The site on this DUF6265 family protein posed a problem of mixed chemistry. Its strands and loops presented hydrophobic side chains among acidic, basic and neutral polar ones, so a binder had to cover the nonpolar surface while accommodating charges of both signs. The starting design was a helical minibinder of 63 residues.

Target sequence: MKLYFFILVAFSLKQDTGPFEQLKQLEGCWQRIGTSVPEYEEWKIRDSFSMVGRMYKVNEGDTLVSEEILLIQNQQQVFYQAKTFNQPEQERVSFRLTGYQNGSYFFENPKHDFPRRIVYSFKGSDSLHAWIDAGDNNASTRVDFHFKRVK

Starting binder sequence: MKLSESEMKTLMAFVAYLKEEGASLEEIRRRGESFVRQIAPLFEKYGGNVKEAVEKAIELVFR

Computed backbone of the complex, before any changes:
């Protein structure tokens, strides 16, 4: 009884809070701040190991999807795989989760031209700061995006 | 039809990257046009002018 109880408690404490589970906080709809046309990033959980993001604009009632993102966990690795919507020959560009801390998640592909890094940084439950860069500290090649949750 | 502010900033970042890599203006134009089609795939379809967008990004980056 004593040993089994200890083992059960230890096993239970090992099951929470992997980075993919943490990234499920993306679920819902985020509106980009400061755009002249409403722009959104909408995330839906697909299964235990994947979720799908769609980037779109709404222009005069029309929805224009520009990008689909597949966020997946494979074994202990997490991948951010982007595909441009109207380029049928284009392969998905895959970025691997290389680090996470303090609500920020770093996805990198050093073999890609630009961007080489995508960062999602959560500021509480309803604010998201994202940026892309060339994987260096050059501010001229960094682009910031700010989102507010709307669903 | 114009690129959004964020699309233009992204294009400008790519142009700045190419400039830092030593690309010629001809190469920047060619690769910039391809890049616009990647990041704004419906832009041309809805009347956007890809060459004009790239020239504007070059102008803003090279100032």
């Amino acid at each position: 009884m004593k040993l089994y109880f200890f083992i059960l408690v230890a096993f239970s404490l090992k099951q929470d809070t992997g980075p993919f589970e943490q990234l499920k906080q993306l679920e819902g709809c985020w509106q980009r701040i400061g755009t002249s046309v409403p722009e959104y990033e909408e995330w839906k959980i697909r299964d235990s190991f994947s979720m799908v993001g769609r980037m779109y604009k709404v222009n005069e009632g029309d929805t224009l999807v520009s990008e689909e993102i597949l966020l997946i966990q494979n074994q202990q690795q997490v991948f951010y795989q982007a595909k441009t919507f109207n380029q049928p020959e284009q392969e998905r560009v895959s970025f691997r989760l290389t680090g996470y801390q303090n609500g920020s998640y770093f996805f990198e592909n050093p073999k890609h031209d630009f961007p080489r890094r995508i960062v999602y940084s959560f500021k509480g439950s309803d604010s998201l700061h994202a940026w892309i860069d060339a994987g260096d500290n050059n501010a001229s090649t960094r682009v910031d995006f700010h989102f507010k949750r709307v669903k | 039809m114009k690129l959004s502010e964020s699309e233009m900033k992204t294009l400008m970042a790519f142009v700045a990257y190419l400039k830092e890599e030593g690309a010629s203006l001809e190469e920047i134009r060619r690769r910039g046009e391809s890049f616009v089609r990647q990041i704004a795939p419906l832009f041309e379809k809805y009347g956007g002018n890809v060459k004009e967008a790239v020239e504007k990004a070059i102008e803003l980056v090279f100032r």

All structures and effects on binding described here were computed estimates, and none was measured. At each step, a script introduced one or more mutations into the binder, and the variant was compared with the running best.

## Step 1: Position 41

The mutation p.Pro41Leu replaced a loop proline that rested against target Ser66, Thr84 and Asn86. The predicted outlook for binding was negative, and the starting design was retained. The variant could not be placed confidently on the target. Proline restricts the backbone, and its ring may have held the loop in a shape suited to this surface.

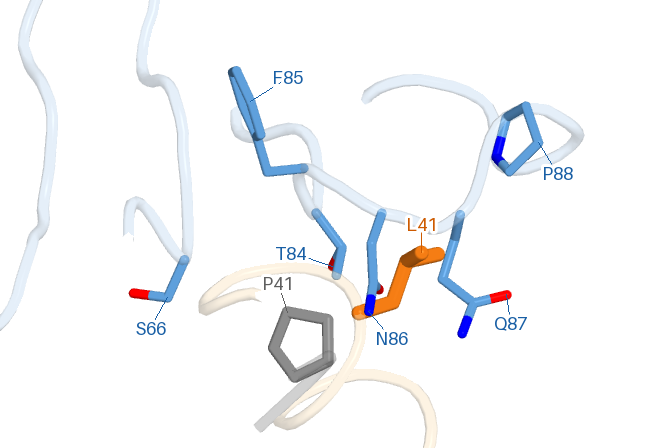
The p.Pro41Leu variant laid onto the earlier pose, with the old side chain in gray, the new one in orange, and target residues including Ser66, Thr84 and Asn86 in blue. The close-ups each come from a single predicted structure, whose polar contacts are dashed; the text counts only contacts that most of the models share.

## Step 2: Position 31

In helix 2, p.Arg31Glu reversed the charge of a residue that formed a salt bridge with target Asp113. The mutant was classified as likely to reduce affinity and was set aside. No reliable pose emerged, plausibly because an attractive ion pair had given way to two repelling carboxylates.

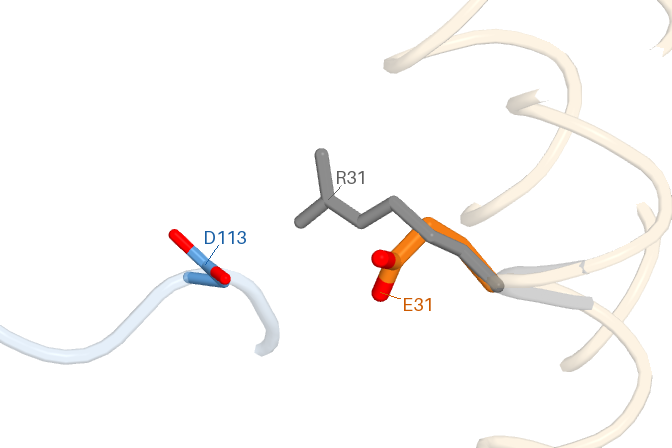
The p.Arg31Glu variant overlaid on the earlier pose, with target Asp113.

## Step 3: Position 14

The mutation p.Phe14Arg removed a helix 1 aromatic ring that lay against target Phe114. Were the binder to adopt it, the expected result would be a loss of binding, so it was dropped. Its placement was uncertain. Arginine is costly to withdraw from water and was probably a poor partner for this hydrophobic patch.

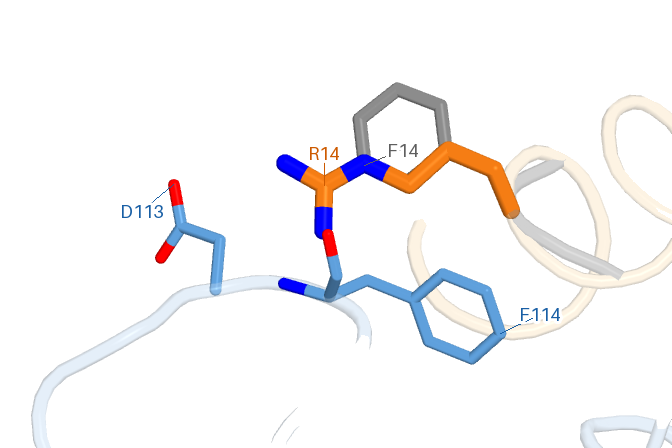
The p.Phe14Arg variant overlaid on the earlier pose, near target Asp113 and Phe114.

## Step 4: Position 7

In helix 1, p.Glu7Asp shortened the acid that paired with target Lys57. The computed outlook was neutral, and the starting design stayed. Asp7 kept the salt bridge, suggesting that the flexible lysine accommodated either length. Elsewhere, binder Tyr17 gained a hydrogen bond to the backbone of target Asp113, while binder Ser6 lost contact with target Phe145.

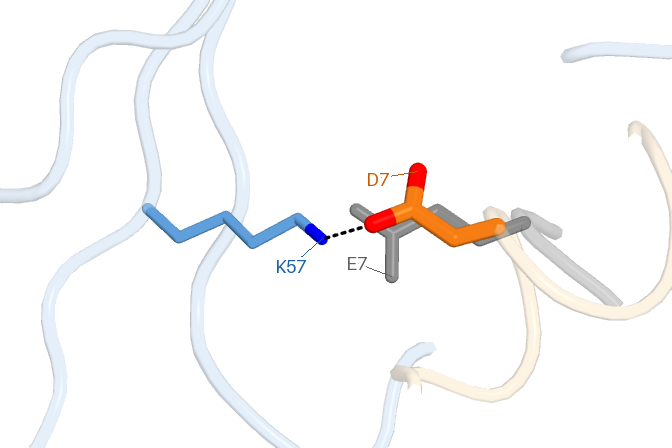
The p.Glu7Asp mutation beside target Lys57.

## Step 5: Positions 4, 14 and 41

This step combined p.Ser4Ile, p.Phe14Pro and p.Pro41Ser. On the target, loop residue Ser4 had hydrogen-bonded to Glu39, Phe14 had contacted Phe114, and Pro41 had met Ser66, Thr84 and Asn86. The mutant was predicted to be affinity-reducing and was discarded, with no dependable pose. Proline tends to disrupt helices and isoleucine lacks serine's hydroxyl, but no single mutation could be assigned the loss.

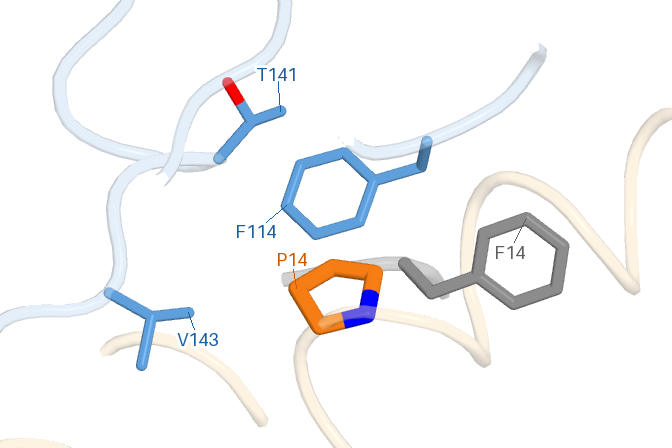
The p.Phe14Pro mutation with target Phe114, Thr141 and Val143.

## Step 6: Position 20

The mutation p.Glu20Arg replaced a helix 1 acid that hydrogen-bonded to target Asn138 and Ser140. With this change, the binder was expected to bind better, and it became the running best. Arg20 formed a salt bridge with target Asp136 and a hydrogen bond to target Thr141, so a long cation apparently suited this loop better than an acid. Binder Tyr17 also gained contact with target Ala134, while binder Ser6 lost contact with target Phe145.

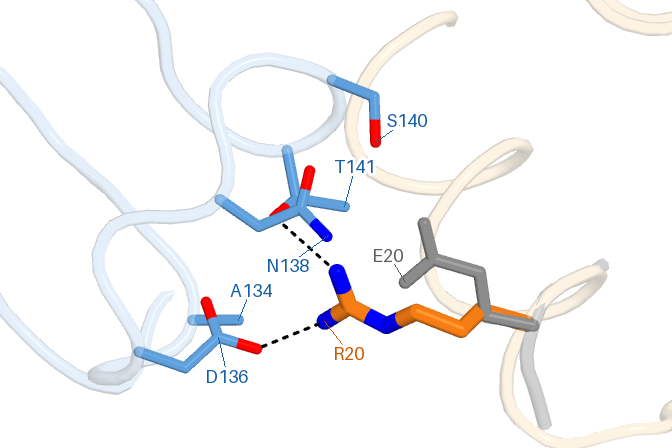
The p.Glu20Arg mutation among target Asp136, Asn138, Ser140 and Thr141.

## Step 7: Position 38

In helix 2, p.Gln38Ile replaced a residue that only grazed target Thr84 and Val93 in the running best. The modelled outlook was unfavorable, and the mutation was not kept. Yet the backbone of Ile38 hydrogen-bonded to target Thr84, and that of binder Arg37 to target Gln87. These contacts did not explain the decline.

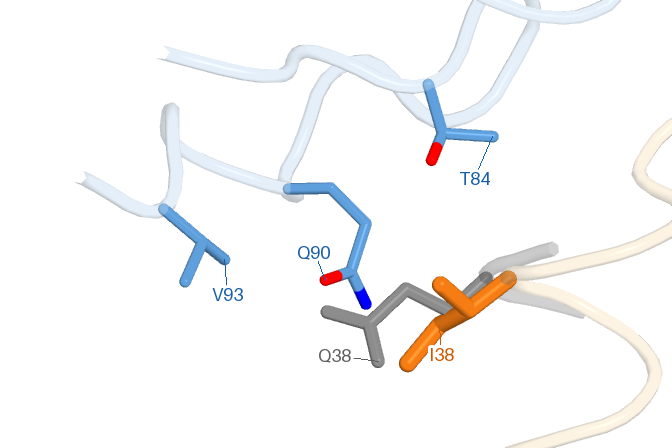
The p.Gln38Ile mutation near target Thr84, Gln90 and Val93.

## Step 8: Position 6

The mutation p.Ser6Asp put a charge on a helix 1 residue that hydrogen-bonded to target Arg32. It was classed as likely to weaken binding and was rejected. Asp6 formed a salt bridge with that arginine but also lay close to target Glu39. Repulsion may have outweighed the new pairing, whereas a neutral hydroxyl could sit comfortably between opposite charges.

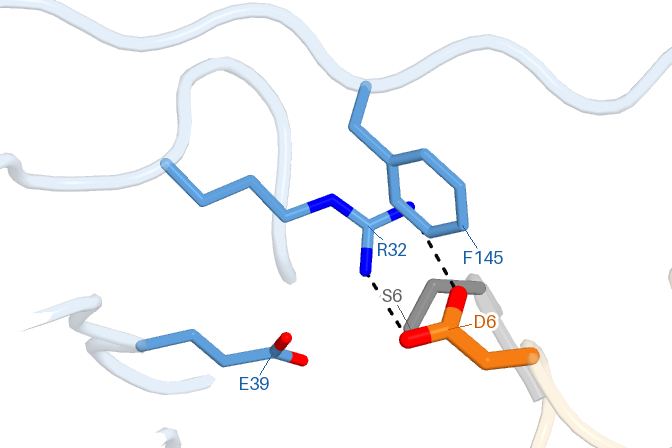
The p.Ser6Asp mutation with target Arg32, Glu39 and Phe145.

## Step 9: Position 16

In helix 1, p.Ala16Ser added a hydroxyl to a residue in marginal contact with target Ser140 and Thr141. Were the binder to carry it, little change in binding would be expected, and alanine was retained. Ser16 settled against target Ser140 without a new hydrogen bond, which probably offered little advantage.

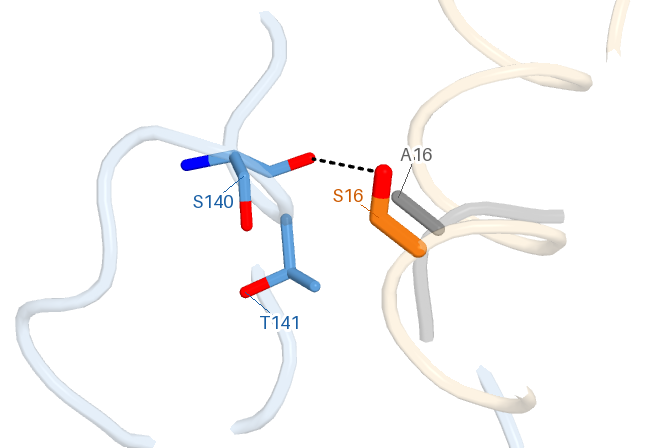
The p.Ala16Ser mutation beside target Ser140 and Thr141.

## Step 10: Position 31

The mutation p.Arg31Asn exchanged the salt-bridge partner of target Asp113 for a short, neutral amide. The predicted outlook was strongly negative, and the running best stood. The complex could not be modelled with confidence. Since asparagine carries no repelling charge, losing the arginine itself appeared sufficient to do harm.

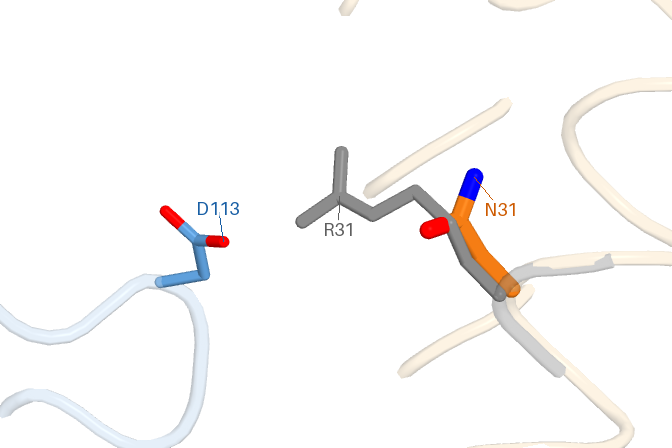
The p.Arg31Asn mutation with target Asp113.

## Step 11: Position 13

In helix 1, p.Ala13Ser altered a residue whose methyl group nestled against target Phe114 and Thr141. The mutant was computed to be sharply affinity-reducing and was abandoned, with no trustworthy pose. Unlike position 16, this position was closely packed, and a hydroxyl here may have lost its water without finding a replacement partner.

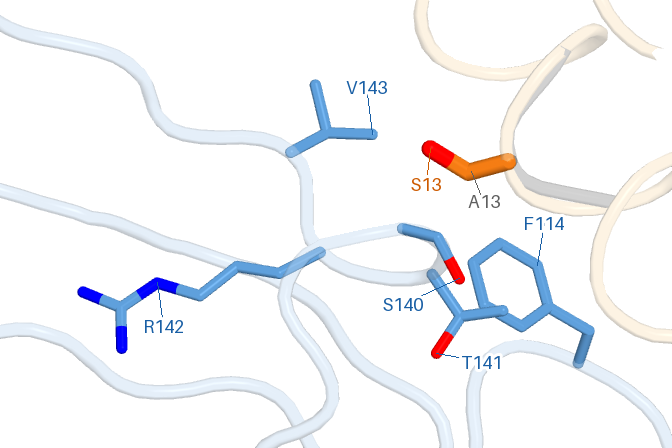
The p.Ala13Ser variant overlaid on the earlier pose, near target Phe114, Thr141 and Val143.

## Step 12: Positions 21, 42 and 53

This step combined p.Glu21Arg in helix 1, p.Leu42His in helix 3 and p.Ala53Asp in helix 4. Only Leu42 had made steady contact with the target, at Leu64. Together, the mutations were expected to improve binding, and all were carried forward. His42 still met target Leu64 and added a hydrogen bond to the backbone of target Val65. Arg21 lay near the like-charged target Arg116, and Asp53 made no persistent contact. Histidine's combination of packing and hydrogen bonding offered a plausible explanation, but its contribution was not isolated.

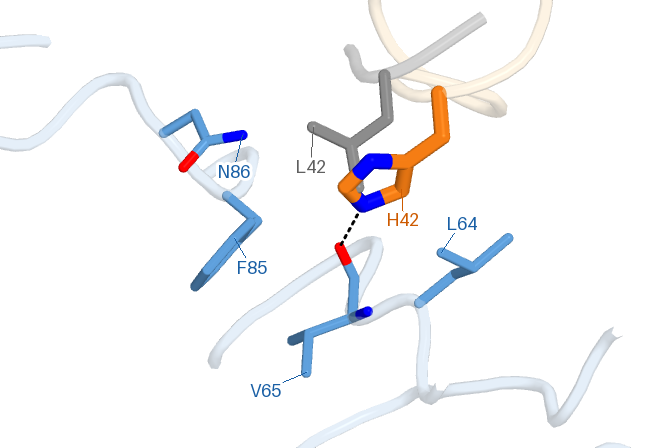
The p.Leu42His mutation beside target Leu64 and Val65.

## Step 13: Positions 20, 31 and 46

The mutations p.Arg20Gln, p.Arg31Phe and p.Tyr46Asn were made together. On the target, Arg20 had paired with Asp136 and touched Asn138, Arg31 had paired with Asp113, and Tyr46 of helix 3 had hydrogen-bonded to Asp62 while covering Leu64. The computed outlook was much poorer, and none was kept. No convincing pose was found. Removing both cations and the tyrosine ring probably weakened several anchors, though their shares could not be separated.

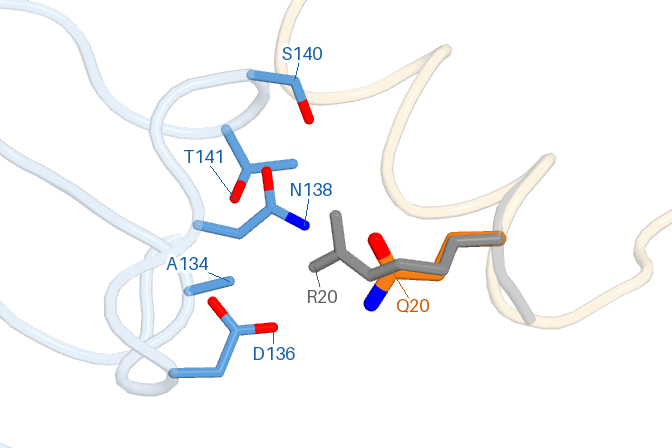
The p.Arg20Gln mutation overlaid on the earlier pose, with target Asp136, Asn138 and Thr141.

## Step 14: Positions 11, 13 and 37

This step joined p.Leu11Thr and p.Ala13Ser in helix 1 with p.Arg37Glu in helix 2. Leu11 had no steady target contact, Ala13 sat against target Phe114 and Thr141, and Arg37 brushed target Thr84. The mutant was predicted to be severely affinity-reducing and was discarded, its position on the target unresolved. Because p.Ala13Ser alone had produced a large decline, little could be inferred about the other mutations.

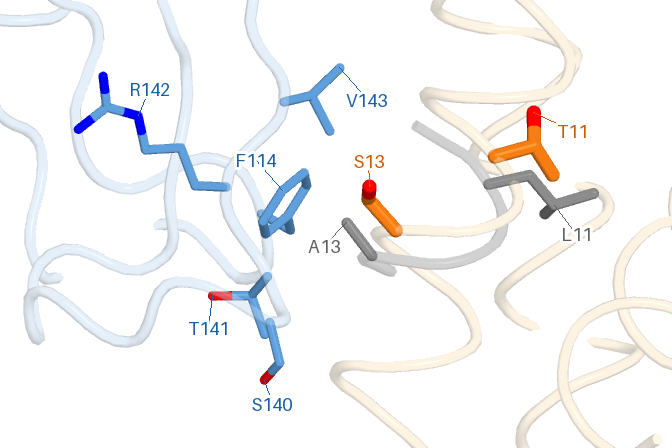
The p.Ala13Ser and p.Leu11Thr mutations, with target residues including Phe114 and Thr141.

## Step 15: Position 31

The mutation p.Arg31Leu put a hydrophobic side chain in place of the arginine paired with target Asp113. Were the binder to take it on, a large loss of binding would be expected, so arginine stayed. Again, no pose was credible. Acidic, neutral polar and hydrophobic replacements had all fared worse, pointing to a need for positive charge, and perhaps length.

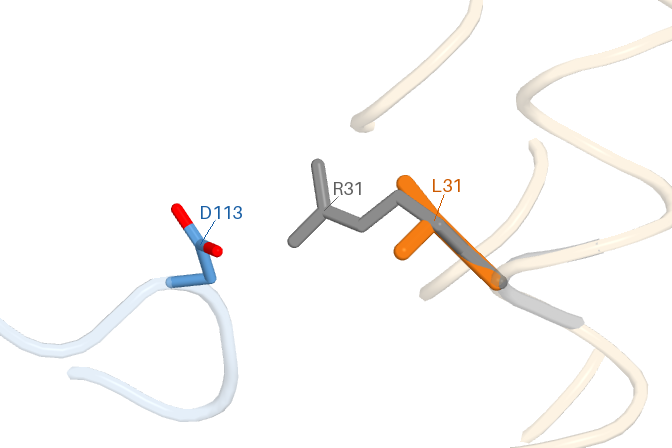
The p.Arg31Leu variant overlaid on the earlier pose, with target Asp113.

## Step 16: Position 10

In helix 1, p.Thr10Ile replaced a residue that only skimmed target Phe114, Ile132, Val143 and Phe145. The predicted outlook was positive, and the variant became the running best. Ile10 packed against target Ile132, Val143 and Phe145, and binder Tyr17 gained a hydrogen bond to target Asp113. The larger, nonpolar side chain probably filled a hydrophobic space that threonine had left partly empty.

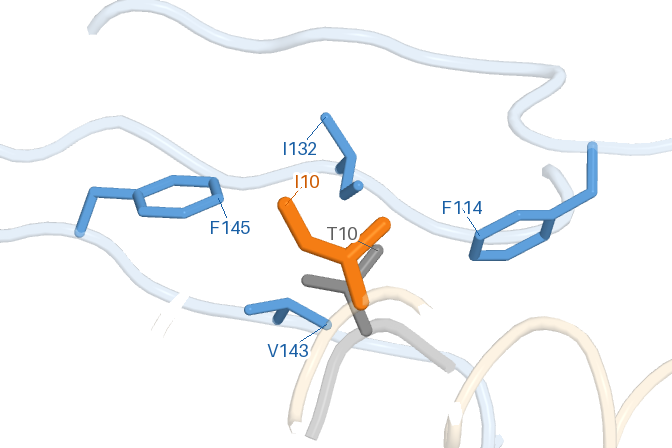
The p.Thr10Ile mutation among target Phe114, Ile132, Val143 and Phe145.

## Step 17: Position 21

The mutation p.Arg21Glu restored the original residue where the binder's arginine lay near target Arg116. It was classified as affinity-neutral in the prediction, and Arg21 was retained. Glu21 made no steady contact. Binder Tyr17 lost the hydrogen bond gained in step 16, and binder Arg20 lost its packing against target Asn138 and Thr141, perhaps offsetting any relief from repulsion. The result suggested that Arg21 had contributed little in step 12.

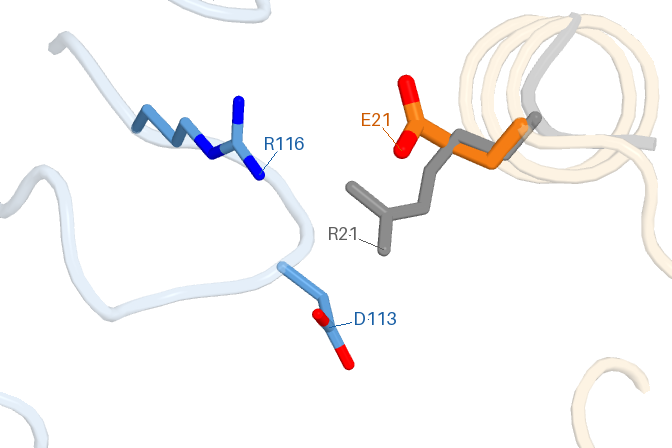
The p.Arg21Glu mutation near target Asp113 and Arg116.

## The resulting design

The best design overall came from step 16 and carried p.Thr10Ile, p.Glu20Arg, p.Glu21Arg, p.Leu42His and p.Ala53Asp. It was predicted to bind far better than the starting design, with a confidently modelled interface.

Final binder sequence: MKLSESEMKILMAFVAYLKRRGASLEEIRRRGESFVRQIAPHFEKYGGNVKEDVEKAIELVFR

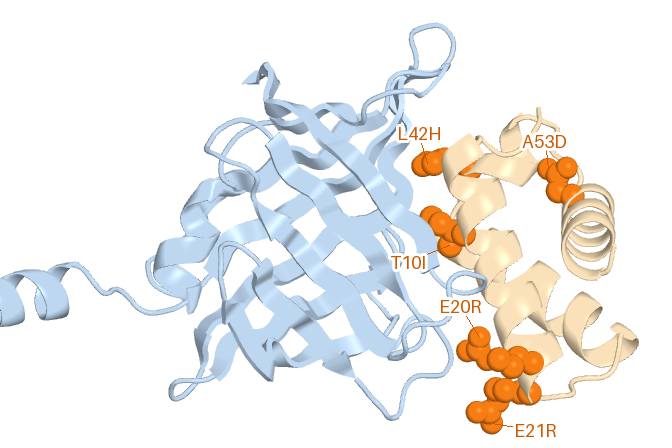
The final complex, with the target in pale blue, the binder in pale orange and the side chains that differ from the start as orange spheres.

## What the predictions favored

The predictions favored a nonpolar center, with binder Ile10 against target Ile132, Val143 and Phe145, and a small Ala13 and aromatic Phe14 against target Phe114. Binder Tyr17 and Phe35 also covered that ring, although neither was varied.

Around this center, they favored arginines at binder positions 20 and 31, facing target Asp136 and Asp113, and a neutral serine at position 6 between target Arg32 and Glu39. Either acid served at position 7, opposite target Lys57, and positions 16 and 21 tolerated the alternatives tried. Binder Gln38 and Pro41 were preferred near target Thr84. Binder His42 and Tyr46 combined packing on target Leu64 with hydrogen bonding, though neither was tested alone.

The changes to avoid, according to the predictions, were a hydroxyl at position 13, an acid at position 6, a cation at position 14, bulky aliphatic replacements at positions 38 and 41, and removal of the positive charge at position 31.